# Mutating a minibinder against a bacterial DUF4911 protein

The target was a bacterial DUF4911 domain-containing protein.

Target sequence: MFYNEYAMIIYVKLKDPSNTVYFQSIIGTYSHLAWTRTEDAKEGLIKIISTNERVDEVKELLRNLKDEIEFEEVKI

Starting minibinder sequence: SRRREEIRSRAQRIVDLLSRAEKEPGNSEVIAEIKAEGRAFLEIIKNEPEVAADVREVVRNILLRFLSEGATSDTRSAAAIALLAAVIELQ

Folding the sequences together gives this model.
Amino acid sequence: MFYNEYAMIIYVKLKDPSNTVYFQSIIGTYSHLAWTRTEDAKEGLIKIISTNERVDEVKELLRNLKDEIEFEEVKI
Amino acid sequence: SRRREEIRSRAQRIVDLLSRAEKEPGNSEVIAEIKAEGRAFLEIIKNEPEVAADVREVVRNILLRFLSEGATSDTRSAAAIALLAAVIELQ
């Protein structure tokens, strides 16, 4: 069985890498939507793991979070 | 390694059971199997050096919550995400 069928991975890059802990703490309150890990602290690169069922809600959360933290979704 | 593959296989088994629980919400045997497999999984990763500490912590907290609070849509989803993170971060 391939895990790709269930998992969805999003990468974001924070304009200011010092916001990494704050960004992760916000997403961490939504453990039913996603888990995050810092992939490159110096570049502000964060991996976000969600599921096919929840990824649209994650994208909504990210859209709303742009009011507070400057970041962009990046392709890896 | 054989240890990584065992962890991956067991995590995937629980994810599949969580998916089945979503489709069969009244199936108490599926819930019991998730709980049994979850307890076994926590023991396997407890001292496993190949599992990162942040991954071990999220899996532990979520599975313990599932064991204590029961199977809701949110606890099933959180458990699936934590286990998928464990599989992904082993690769």
């Amino acid at each position: 069985m391939f895990y790709n069928e269930y998992a969805m991975i999003i990468y974001v890059k924070l304009k200011d890498p010092s916001n990494t802990v704050y960004f992760q703490s916000i997403i961490g309150t939504y453990s039913h939507l996603a888990w995050t890990r810092t992939e490159d602290a110096k570049e502000g690169l964060i991996k976000i793991i969600s599921t096919n069922e929840r990824v649209d809600e994650v994208k909504e959360l990210l859209r709303n979070l742009k009011d507070e933290i400057e970041f962009e979704e990046v392709k890896i | 390694s054989r240890r990584r593959e065992e962890i991956r296989s067991r995590a995937q088994r629980i994810v599949d059971l969580l998916s089945r629980a979503e489709k069969e919400p009244g199936n108490s045997e599926v819930i019991a199997e998730i709980k049994a497999e979850g307890r076994a999984f926590l023991e396997i990763i407890k001292n496993e050096p190949e599992v990162a500490a942040d991954v071990r912590e999220v899996v532990r907290n979520i599975l313990l919550r599932f064991l204590s609070e029961g199977a809701t849509s949110d606890t099933r989803s959180a458990a699936a995400i934590a286990l998928l993170a464990a599989v992904i971060e082993l690769q």

All structures and effects on binding described here were predicted by computer, not measured.

Trial 1. The starting design, the first reference, received alanine in place of Asp54 and glutamine in place of Val87. Asp54, on helix 3, had formed a salt bridge with target Arg37, while Val87, on helix 4, had no lasting contact. The pair was predicted to weaken binding greatly. Neither new residue engaged the target, and binder Val58 lost its contact with target Trp35. Removing the charge that paired with Arg37 was the likeliest cause, though the mutations were not tested separately.

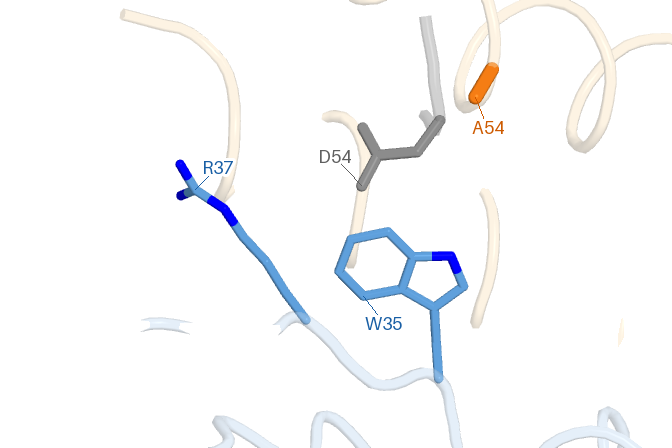
Alanine in place of binder Asp54 near target Trp35 and Arg37, with the old side chain gray, the new one orange and target residues blue. Dashes in these pictures mark polar contacts in a single prediction; only those that persist from model to model count as bonds in the text.

Trial 2. Glutamate in place of binder Asp54 lengthened the partner of target Arg37 by one methylene group while keeping its charge. This was predicted to weaken binding severely. The binder could not be placed reliably on the target, so its new contacts were unknown. Negative charge alone was apparently insufficient, and the salt bridge may have depended on aspartate's shorter reach.

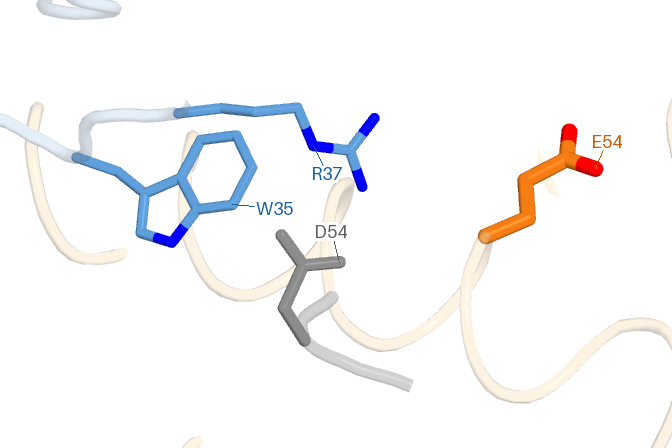
Glutamate in place of binder Asp54, laid onto the reference pose beside target Trp35 and Arg37.

Trial 3. Helix 4 of the binder took valine in place of Leu84 and glutamine in place of Glu89. Leu84 had rested against target Tyr6 and Ala7. Glu89 had touched target Trp35 and Arg37 and formed salt bridges with Arg37 and Lys47, close to the like-charged Glu39. Together the mutations were predicted to weaken binding sharply, and no trustworthy complex emerged. Valine is shorter and less suited to a helix than leucine, and glutamine cannot form salt bridges, so either could have been responsible.

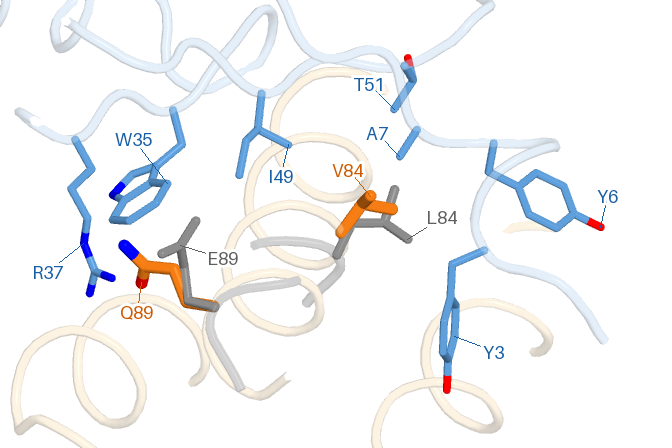
Valine in place of binder Leu84 and glutamine in place of Glu89, laid onto the reference pose near target Tyr6, Ala7, Trp35 and Arg37.

Trial 4. Lysine in place of binder Glu89 reversed the charge facing target Arg37, Lys47 and Glu39. The reversal was predicted to weaken binding by a wide margin. There was no dependable pose to inspect, but repulsion from two positive target residues plausibly outweighed any attraction to Glu39.

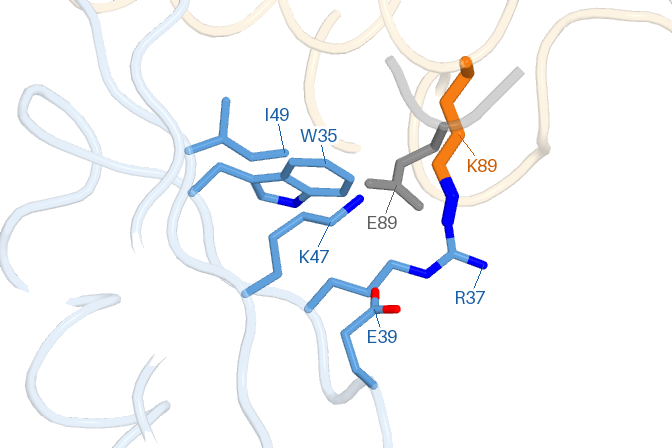
Lysine in place of binder Glu89, with target Trp35, Arg37, Glu39, Lys47 and Ile49.

Trial 5. The binder received glycine in place of Ala52, in a loop, and tyrosine in place of Arg65, on helix 3. The old residues had only grazed target Arg37 and Ser31, respectively. The combination was predicted to weaken binding greatly. Neither replacement held a contact, binder Asp54 lost its salt bridge, and binder Val55 and Val58 came away from target Trp35. A more flexible loop or the new aromatic ring may have shifted helix 3, which would explain how peripheral mutations disturbed central contacts.

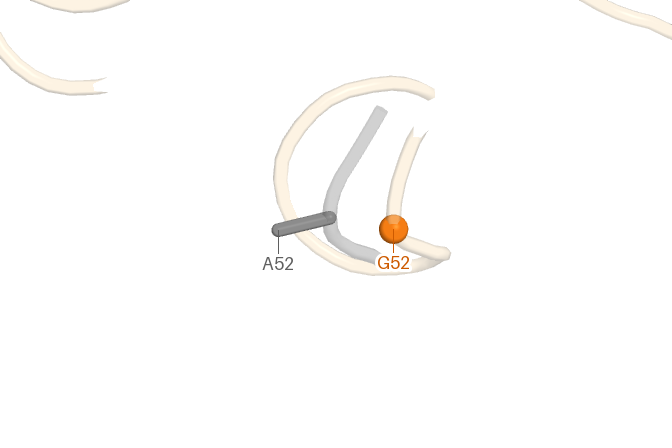
Glycine in place of binder Ala52, with the old binder laid onto the new pose and no target residue near enough to draw.

Trial 6. This variant had valine in place of Ile62 on helix 3 and asparagine in place of Ile88 on helix 4. Ile62 had brushed target Ser31, whereas Ile88 had nestled against target Ile9 and Ile49. These mutations were predicted to weaken binding substantially. Val62 made no stable contact. Asn88 hydrogen-bonded to target Tyr3 and Lys47 and still touched Ile49, but no longer Ile9, while binder Ser77 and Glu89 also lost contacts. The new hydrogen bonds probably did not repay the cost of putting a polar amide on a hydrophobic patch, although Val62 may have contributed.

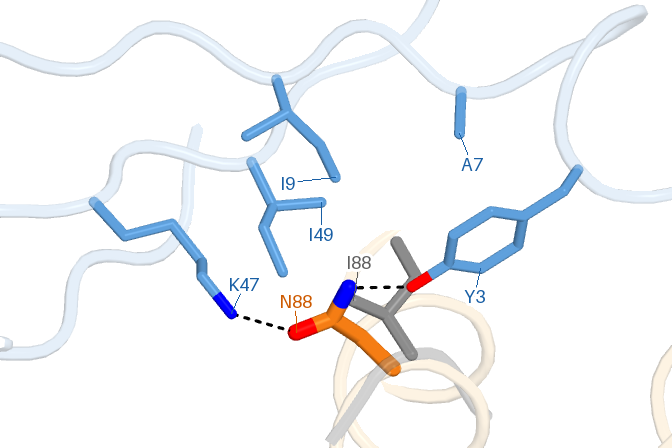
Asparagine in place of binder Ile88, among target Tyr3, Ala7, Ile9, Lys47 and Ile49.

Trial 7. Arginine was tried in place of binder Ser77, a helix 4 residue that had lain against target His32 and hydrogen-bonded to its backbone and to target Arg54. The mutation was predicted to weaken binding drastically, and the binder's position became uncertain. A long, positive side chain probably fitted poorly in a small space beside another arginine.

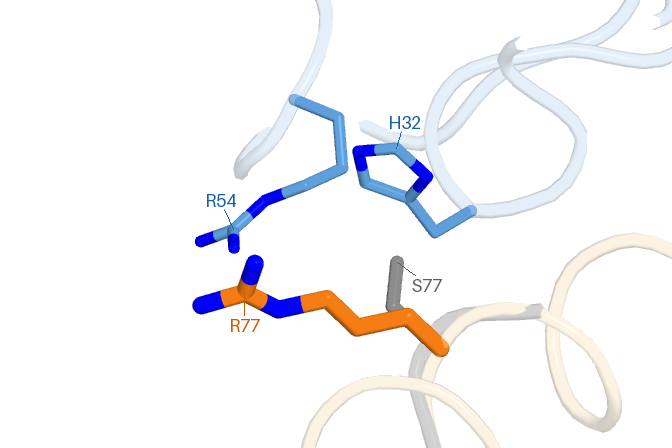
Arginine in place of binder Ser77, beside target His32 and Arg54.

Trial 8. One turn earlier on that helix came glutamate in place of Asp74, which had touched target His32 and formed a salt bridge with target Arg54. Conservative as it looked, the mutation was predicted to weaken binding greatly. No reliable arrangement of the two proteins was found. As at binder position 54, the length of the acid seemed to matter.

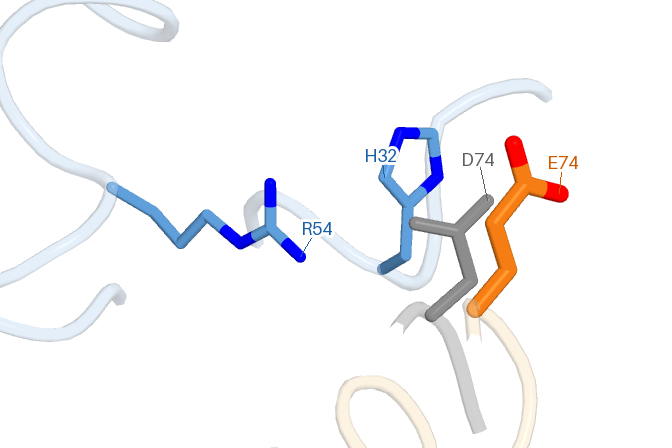
Glutamate in place of binder Asp74, beside target His32 and Arg54.

Trial 9. Glutamate in place of binder Asp74 was combined with aspartate in place of Glu89, lengthening the partner of target Arg54 and shortening that of target Arg37 and Lys47. The double mutation was predicted to weaken binding severely and gave no credible pose. Because Glu74 had done the same alone, the trial revealed little about Asp89.

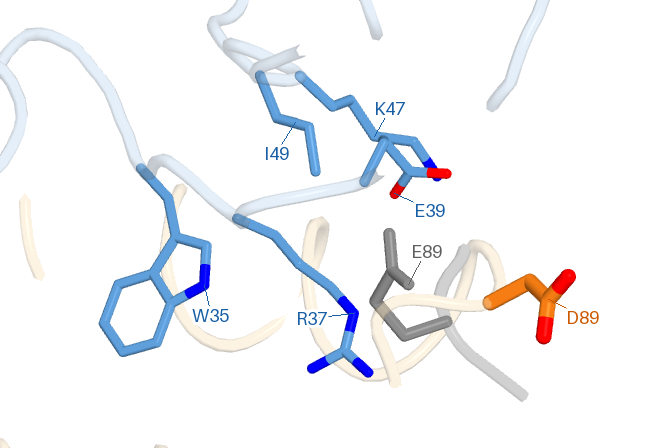
Aspartate in place of binder Glu89, with target Trp35, Arg37, Glu39, Lys47 and Ile49.

Trial 10. The binder took alanine in place of Val58 on helix 3 and isoleucine in place of Arg76 on helix 4. Val58 had leaned on target Trp35, while Arg76 had no persistent contact. This pair was predicted to strengthen binding, and the variant became the reference. Ala58 only skimmed Trp35 and Ile76 held no contact, but binder Asp54, Ala78 and Leu84 gained contacts with target Trp35, Ser31 and Tyr3, respectively. The smaller alanine may have let the helices settle closer, or isoleucine may have altered the binder's own packing.

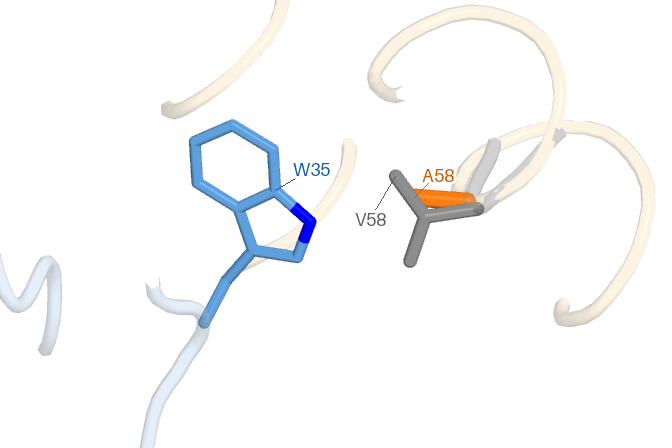
Alanine in place of binder Val58, next to target Trp35.

Trial 11. With Ala58 and Ile76 carried forward, helix 3 received glutamate in place of Ile62, which had no regular target contact in this reference. The mutation was predicted to strengthen binding and was kept in the new reference. Glu62 hydrogen-bonded to target Ser31, and binder Ala58 settled against target Trp35, although binder Ala78 and Glu89 lost some packing. A carboxylate able to reach the polar target loop probably suited this spot better than a hydrocarbon.

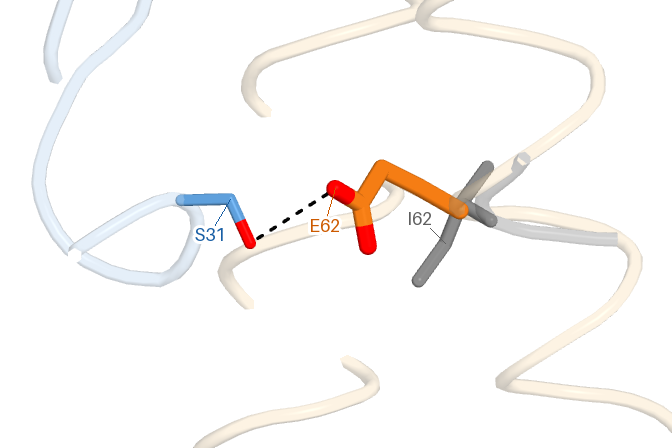
Glutamate in place of binder Ile62, next to target Ser31.

Trial 12. Next came isoleucine in place of binder Glu22, on helix 1, and methionine in place of Ile88. Glu22 had hydrogen-bonded to target Tyr6 and touched the like-charged Glu53, while Ile88 had covered target Ile9 and Ile49. The two were predicted to weaken binding. Ile22 touched only Glu53, Met88 kept both isoleucine contacts, and binder Ser77 traded its contacts with target His32 for a hydrogen bond to Arg54. Losing the Tyr6 bond, or having to order a flexible methionine, may have cost more than relieving the repulsion saved.

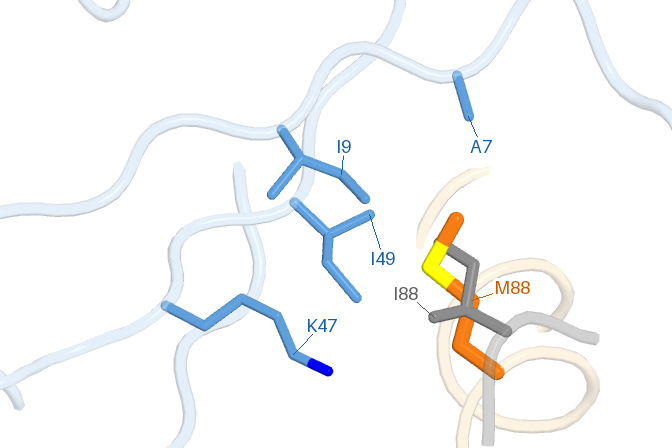
Methionine in place of binder Ile88, among target Ala7, Ile9, Lys47 and Ile49.

Trial 13. Glutamine in place of binder Asp74 and tryptophan in place of Glu89 changed the two acids paired with target Arg54 and Arg37, respectively. This was predicted to weaken binding sharply. Gln74 still touched target His32, and Trp89 spread over target Trp35, Thr36, Arg37, Lys47 and Ile49, but both salt bridges vanished, as did the helix 1 contacts with target Tyr6. Broader packing apparently could not replace the paired charges.

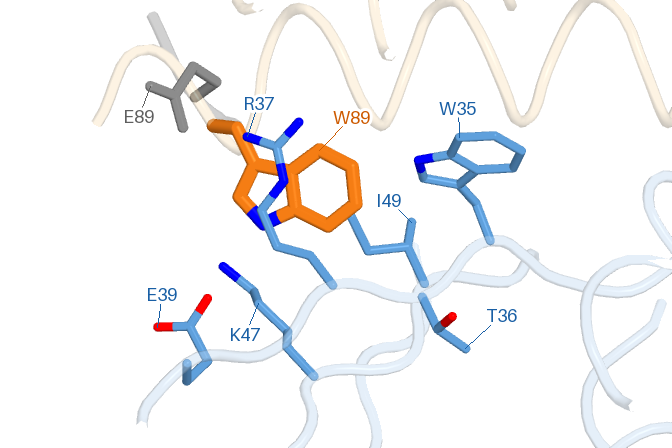
Tryptophan in place of binder Glu89, with target Trp35, Thr36, Arg37, Glu39, Lys47 and Ile49.

Trial 14. Helix 4 received tyrosine in place of Ser73, which had hydrogen-bonded to target Arg54, partly through the backbone. Binding was predicted to stay about the same, and the reference was retained. Tyr73 lay against Arg54, and binder Ser77 now hydrogen-bonded to that arginine. Binder Glu89 regained packing while Glu22 and Ala58 lost contacts, so the gains and losses may have roughly cancelled.

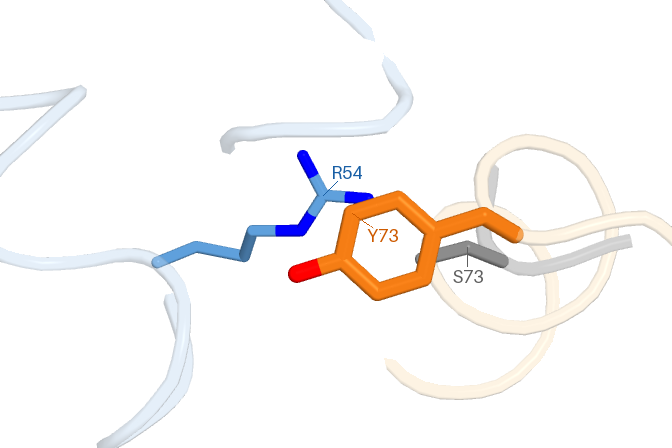
Tyrosine in place of binder Ser73, next to target Arg54.

Trial 15. Methionine in place of binder Ala85 enlarged a helix 4 residue that had sat against target Trp35. It was predicted to weaken binding greatly. Met85 still touched Trp35, but binder Asp54 and Val55 no longer did. The longer side chain probably crowded helix 3 away from the ring.

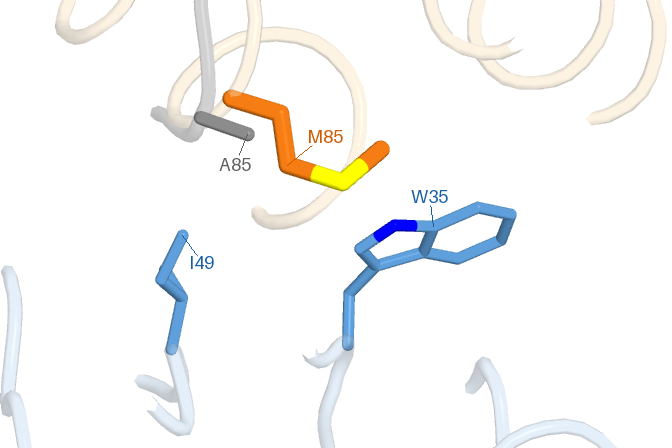
Methionine in place of binder Ala85, near target Trp35 and Ile49.

Trial 16. On helix 4, valine in place of Ala78 accompanied glutamine in place of Leu84. The old residues had contacted target His32 and Ala7, respectively. Jointly, the mutations were predicted to weaken binding substantially. Val78 touched target Ser31 and His32, while Gln84 left Ala7 for target Met8, Ile49 and Thr51. Helix 1 exchanged its hold on target Tyr6 for polar contacts with Glu53 and Arg54. Added bulk at position 78 or lost hydrophobicity at 84 may have shifted the binder.

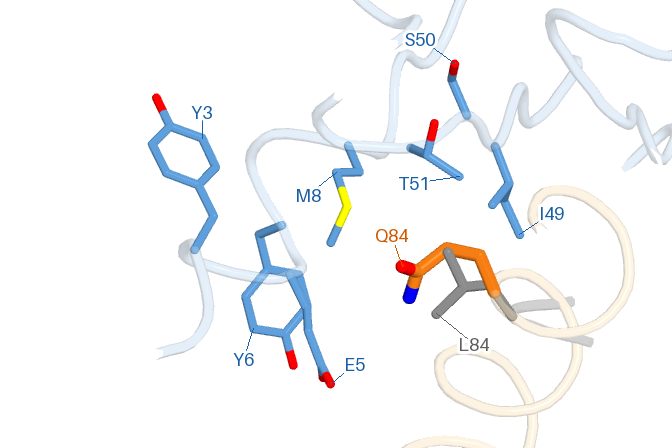
Glutamine in place of binder Leu84, with target residues including Tyr6, Met8, Ile49 and Thr51.

Trial 17. Helix 1 took tyrosine in place of Ser19, which had rested on target Tyr6. This mutation was predicted to weaken binding severely. The binder adopted a different pose, in which Tyr19 had no consistent target contact. The ring was probably too large for the space that serine had occupied.

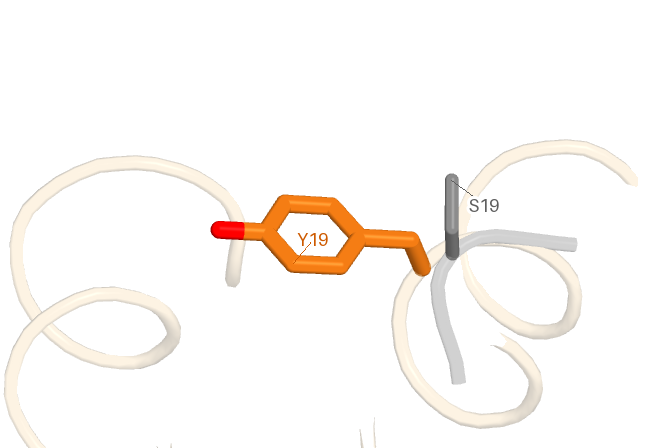
Tyrosine in place of binder Ser19, with the old binder laid onto the new pose and no target residue near enough to draw.

The best design overall came from trial 11, with alanine in place of Val58, glutamate in place of Ile62 and isoleucine in place of Arg76. Together these were predicted to strengthen binding greatly over the start, and the interface was modelled with confidence.

Final sequence: SRRREEIRSRAQRIVDLLSRAEKEPGNSEVIAEIKAEGRAFLEIIKNEPEVAADVREAVRNELLRFLSEGATSDTISAAAIALLAAVIELQ

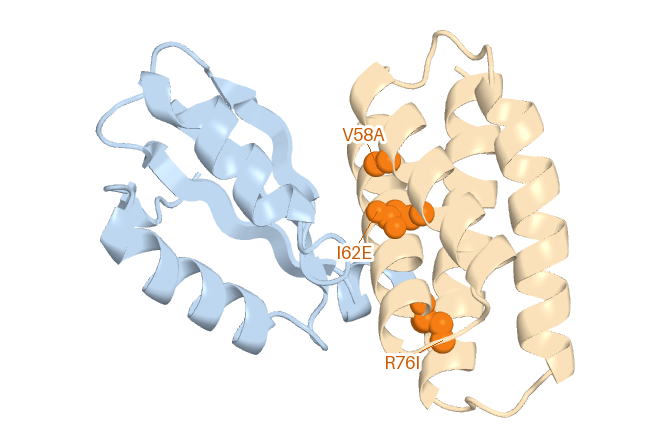
The final complex, with the target pale blue, the binder pale orange and the side chains that differ from the start as orange spheres.

The predictions favored a binder with a hydrophobic center on helix 4: Ile81 against target residues 33 to 35, Leu84 on target Ala7, and Ile88 on target Ile9 and Ile49. Around target Trp35, also contacted by binder Val55, they favored small side chains, with alanine at 85 and possibly at 58. Binder acids flanked this center, with Asp54 and Glu89 pairing with target Arg37, Asp74 with target Arg54, and Glu62 hydrogen-bonding to target Ser31. Compact serines suited binder positions 19 and 77. The predictions argued against lengthening either aspartate, placing positive charge at 77 or 89, or adding bulk at 19 or 85. Less certainly, since those mutations came in pairs, they also disfavored polar amides at 84 and 88 and neutral replacements for the salt-bridging acids.